The target is a PqqD family protein from Streptomyces.

Target sequence: MPDLHPASTVHATITERGGMLLDVRGRGRWYALTGSGALWWRHLAKGATADEAADAVAAHFGSDPERVRADMRNLARELQDRRLLHVYSRGRWHR

Starting minibinder: MTRKEAEELAKEILKEAEEEVKSDKEFALRIVKKLAEKGISKDLIEGKLGFLSPEEKKEVEEYLNQ

The two are predicted to dock like this:
Amino acid sequence: MPDLHPASTVHATITERGGMLLDVRGRGRWYALTGSGALWWRHLAKGATADEAADAVAAHFGSDPERVRADMRNLARELQDRRLLHVYSRGRWHR
Amino acid sequence: MTRKEAEELAKEILKEAEEEVKSDKEFALRIVKKLAEKGISKDLIEGKLGFLSPEEKKEVEEYLNQ
């Protein structure tokens, strides 16, 4: 998976059981995240790659890493479709 | 709504939902209901994310369309 990063327009609140995202564009749209998706998002926000984040989620829940990577790929696609995540190259954000 | 206000609301809702349900299956629906109870317009609440089962997504959609 490419490097994915939270969009700057997203306010995230993450706990151990789940999370909520607020997209501040327009009227403001709220999204609910499950515990695994919220934990994955937290790792991404701290700079993990998508696969590193998925592996951390798998370790936390005792789940099959390949299944978790596939699940997070689906979540990432949904979040990208809603413009809550975007592809990021480390060199492009040093301005 | 300011970023701080949004964070405070989200923390309140997540804490309340965590105390009220024990399984992840009901957690998303509880969050959605809490958002609506706090006055967020239902058309501004997204209930379809990739980890919900088809049944859970249907439940959330039915609630939001009331």

Every structure and binding outcome described here comes from computation rather than experiment.

The first step, D43→V, changed a binder loop aspartate that formed a salt bridge with target R27 and a backbone hydrogen bond to target R29. The variant was predicted to bind far worse than the start. It had no reliable pose, perhaps because valine removed the charge and its branched side chain constrained the loop.

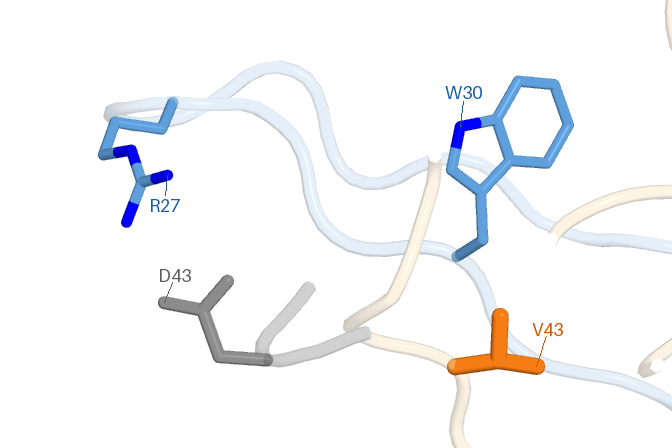
D43→V overlaid on the earlier pose near target R27 and W30, with the old side chain gray, the new one orange and target residues blue. Here and below, any dashes link polar atoms that lie close in one sampled model; the text follows the consensus of the predictions, so the two can differ.

E46→L replaced a loop glutamate that paired backbones with target W30, lay against target Y31 and formed a salt bridge with target R82. The predicted effect was strongly negative. The binder could not be placed with confidence. Leucine can still make backbone hydrogen bonds, so the missing charge was a likely cause.

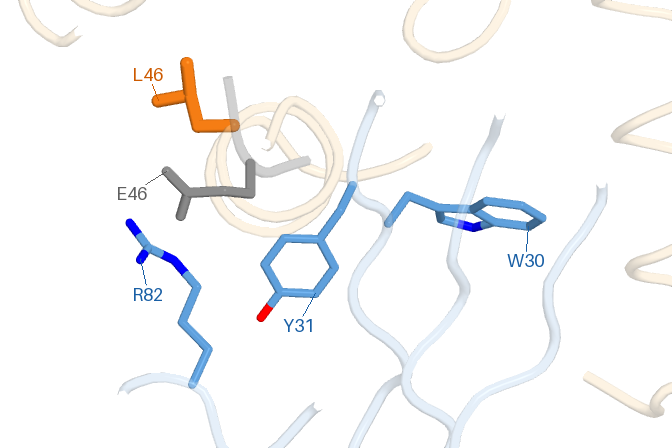
E46→L on the earlier pose, with target W30, Y31 and R82.

Next came A6→S/I31→K/F51→I. In the binder, A6 of helix 1 touched target W30, I31 of helix 2 touched target M20 and A32, and loop residue F51 met target D71 and M72. This design ranked far lower than the start, with no dependable pose. Burying lysine in a nonpolar patch may have been costly, though no change was tested alone.

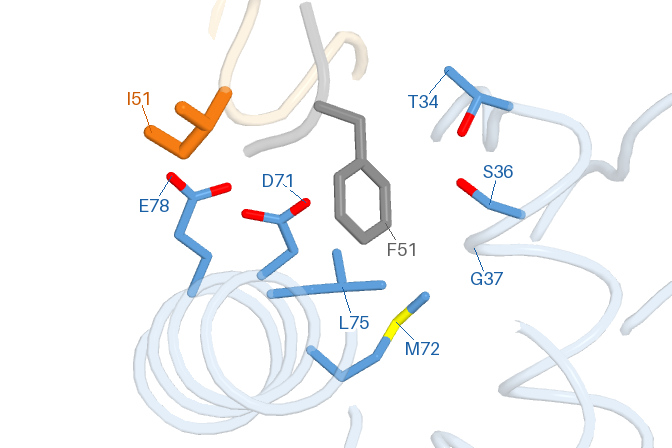
F51→I on the earlier pose, with target T34, D71, M72 and nearby residues.

D43→S revisited the aspartate that engaged target R27 and R29. It was expected to reduce affinity, so the start remained the running best. Serine kept the backbone bond to R29 but lost the salt bridge, suggesting that it preserved the loop's shape without replacing the charge's contribution.

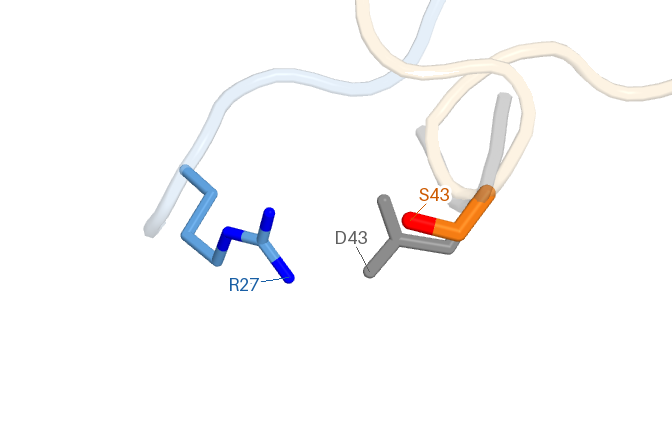
D43→S beside target R27.

L9→E/E46→Q/F51→L altered a helix 1 leucine resting on target W30, the glutamate contacting target W30, Y31 and R82, and the phenylalanine against target D71 and M72. Together they were predicted to impair binding severely. No credible pose emerged. A new charge beside tryptophan or a lost salt bridge could have been responsible, but the effects could not be separated.

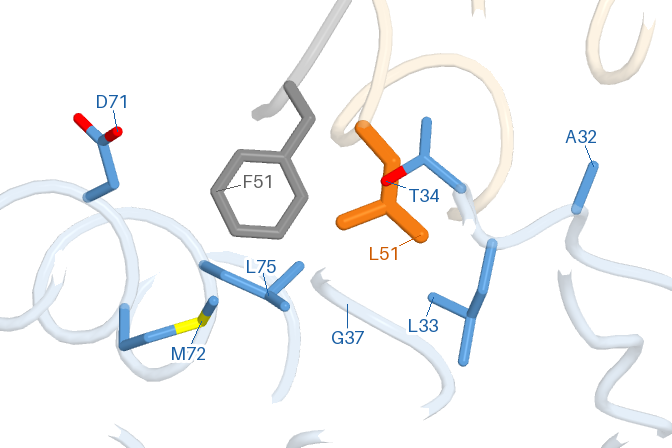
F51→L on the earlier pose, with target residues including T34, D71, M72 and L75.

F51→H changed only that loop phenylalanine beside target D71 and M72. The design ranked higher and became the running best. Histidine lay against target T34 instead, while binder L49 lost contact with target L33. A smaller, more polar ring may have suited this partly polar surface.

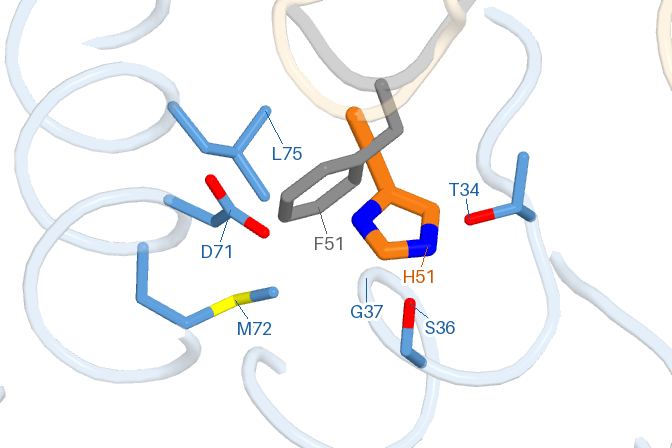
F51→H with target T34, D71, M72 and their neighbours.

With H51 carried forward, L44→I changed a loop leucine that leaned on target R27 and R29 and paired backbones with target W30. Predicted binding was essentially unchanged, and leucine stayed. Isoleucine kept the backbone bond and touched target G28 instead, while binder L49 reached target L79. The exact side-chain shape seemed to matter little.

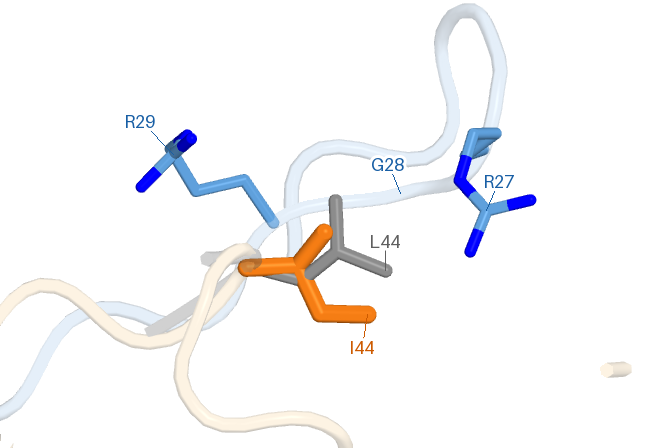
L44→I with target R27, G28 and R29.

The next step was L14→F/L35→F/D43→N. Binder L14, in helix 1, nestled among target T13, T15, G19 and M20; binder L35, in helix 2, touched target M20 and W30; and binder D43 engaged target R27 and R29. The combination was expected to reduce affinity sharply. Its placement was unreliable, possibly through crowding by the larger rings, loss of the charge, or both.

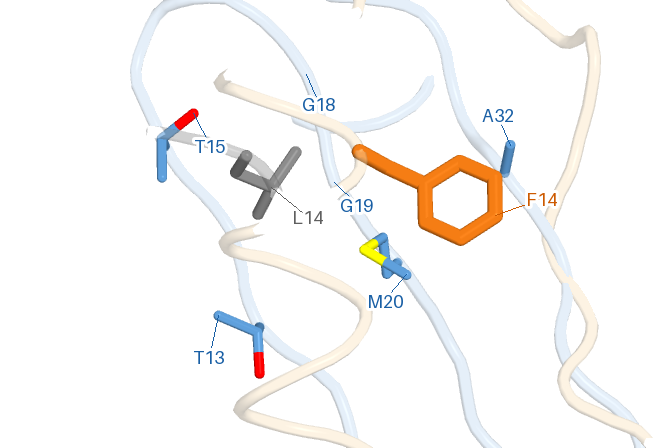
L14→F on the earlier pose, with target residues including T13, T15, G19 and M20.

L44→M returned to the loop leucine contacting target R27, R29 and W30. The predicted effect was neutral, and the running best stood. Methionine preserved those contacts and added target G28, while binder K57 lost a salt bridge with target E78. Another nonpolar side chain apparently served about equally well.

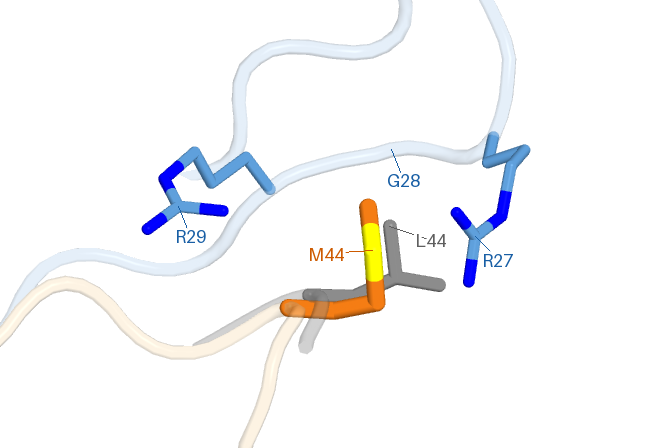
L44→M with target R27, G28 and R29.

E18→F/A28→E/E46→R changed a helix 1 glutamate against target R17, a helix 2 alanine grazing target A32, and the loop glutamate contacting target W30, Y31, A32 and R82. The design ranked far below the running best and gave no trustworthy pose. Repulsion from target R82 was one plausible cause among several.

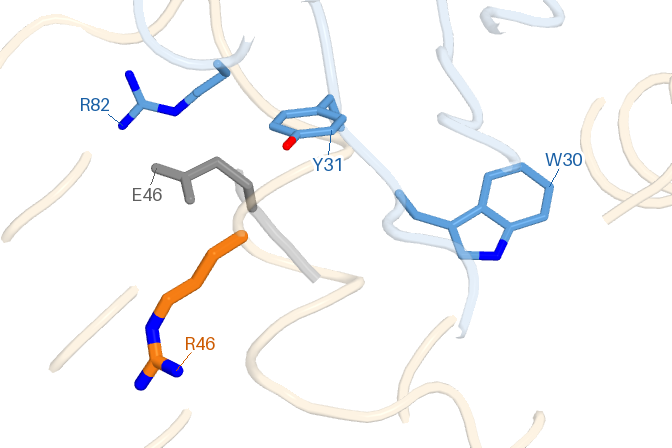
E46→R on the earlier pose, with target W30, Y31 and R82.

A28→L/K48→A/E62→D altered the alanine near target A32, a loop lysine brushing target E78, and a helix 3 glutamate without lasting target contact. The set was expected to enhance affinity, and all three changes entered the running best. Leucine spanned target A32, L33 and T34, while the other two positions stayed peripheral. Binder A10 gained contact with target W30, and binder D24 replaced binder L52 against target T34. Better filling by leucine was plausible, though this step did not isolate it.

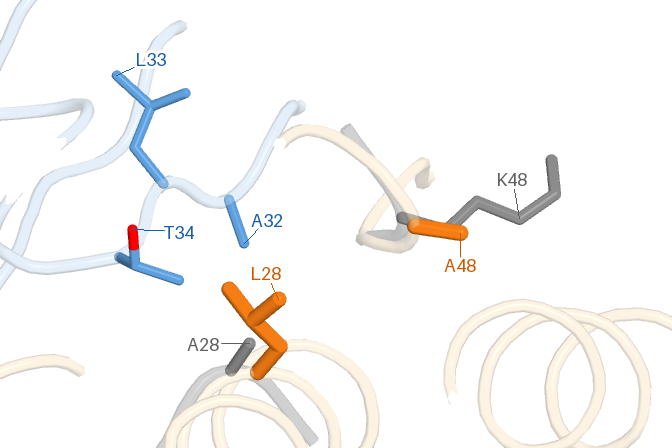
A28→L/K48→A with target A32, L33 and T34.

L9→R replaced the helix 1 leucine lying on target W30. The variant was predicted to bind much worse. Its pose was uncertain, but a charged side chain probably made a poor cover for the tryptophan ring.

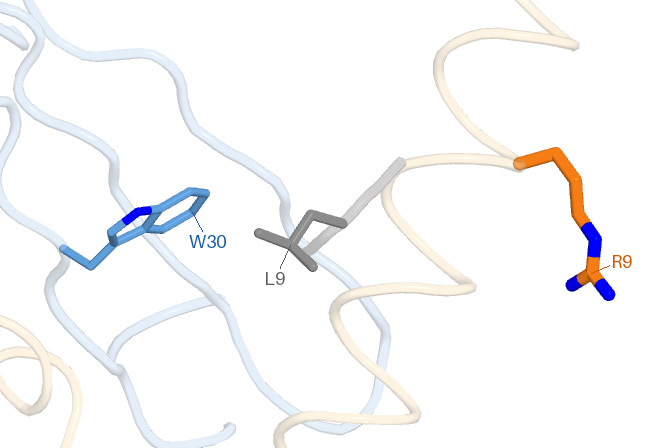
L9→R on the earlier pose, with target W30.

L28→T changed the helix 2 leucine covering target A32, L33 and T34. It ranked far lower. Threonine only grazed A32 and T34, and the pose shifted. Binder D43 lost its salt bridge with target R27, and binder E46 lost its backbone bond to target A32 and its packing against target R82. Leucine's bulk likely helped seat the binder.

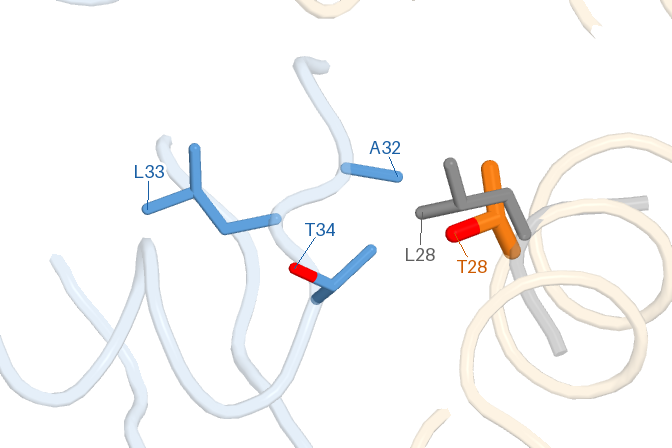
L28→T with target A32, L33 and T34.

D24→T altered a helix 2 aspartate against target T34. The predicted effect was strongly negative. Threonine still touched T34, but contacts moved elsewhere. Binder E46 gained a salt bridge with target R29 and ceded its backbone bond with target A32 to binder G47, while binder A10 and L44 left target W30 and R29, respectively. These mixed changes did not clearly explain so large a drop.

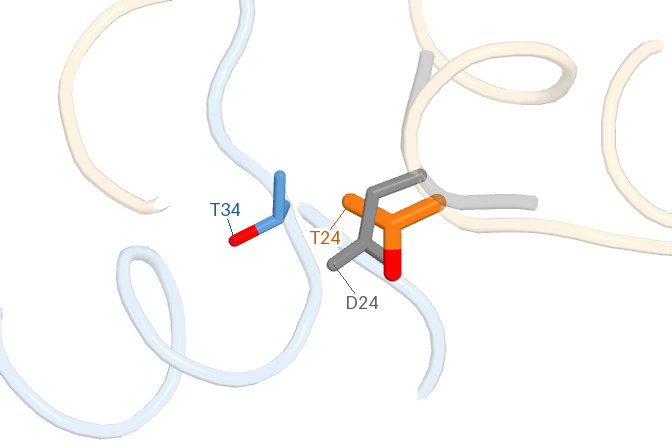
D24→T beside target T34.

R30→K changed a binder helix 2 arginine with no consistent target contact. It was predicted to improve binding and joined the running best. Lysine made no lasting contact either, so the interface offered no explanation.

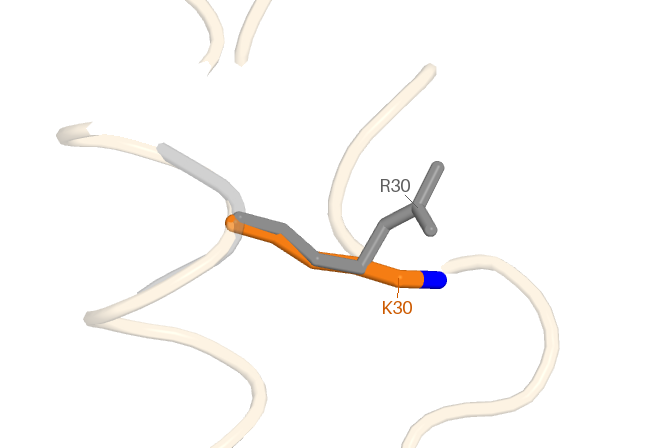
R30→K, with no target residue close enough to be drawn.

L44→E replaced the loop leucine that rested on target R27 and R29 and paired backbones with target W30. It was expected to reduce affinity greatly. Glutamate kept the backbone bond and formed a salt bridge with R27, but binder D43 lost its own, and binder L14 left target G18. The neighbouring acids may have competed for one arginine, with nonpolar packing lost as well.

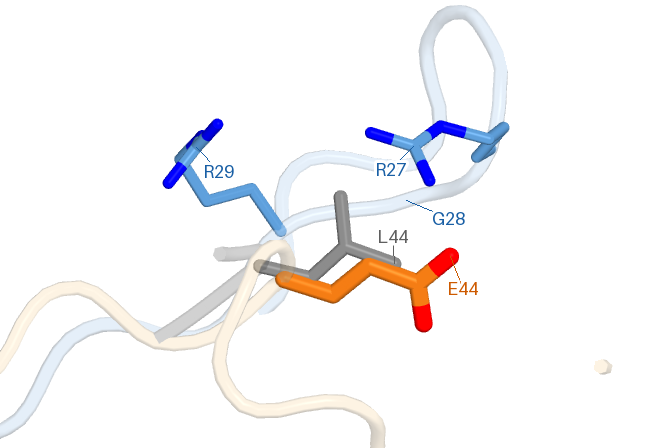
L44→E with target R27, G28 and R29.

V21→D changed a loop valine that skimmed target R17. The design ranked about level with the running best and was not kept. Aspartate made no persistent contact. Small gains elsewhere, including hydrogen bonds from binder E18 and S23 to target T15 and R17, may have offset small packing losses.

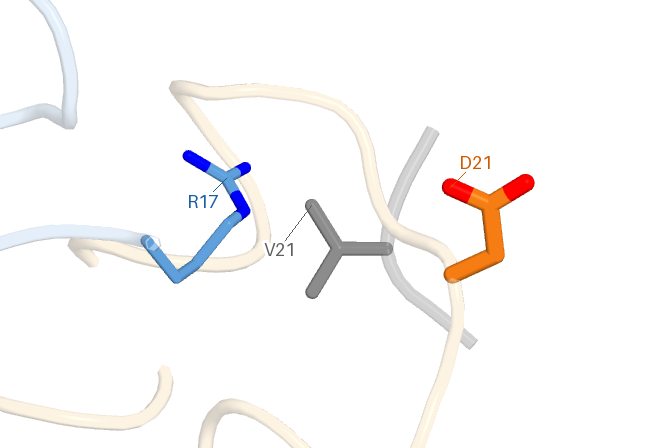
V21→D near target R17.

The overall best design carried A28→L/R30→K/K48→A/F51→H/E62→D. It was predicted to bind far better than the start, with a confidently modelled interface.

Final sequence: MTRKEAEELAKEILKEAEEEVKSDKEFLLKIVKKLAEKGISKDLIEGALGHLSPEEKKEVEDYLNQ

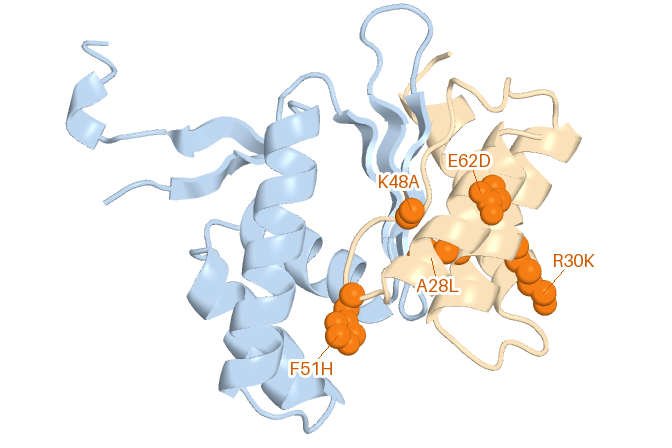
The final complex, with the target pale blue, the binder pale orange and side chains that differ from the start as orange spheres.

Overall, the predictions favored a nonpolar binder face over target M20 and W30, built from A6, L9, A10, I13, L14, I31, L35 and I40, with leucine at binder position 28 reaching target A32, L33 and T34. They favored a binder loop pairing backbones with target W30 and A32, with acidic D43 and E46 facing target R27 and R82, and leucine, isoleucine or methionine at position 44. Histidine was preferred to phenylalanine at binder position 51, where it hydrogen-bonded to target D71 in the final model. Binder D24 and K30 were also favored, for less clear reasons. The changes to avoid in the binder were removing the acid at 43 or 46, placing arginine at 9 or glutamate at 44, and using threonine at 24 or 28.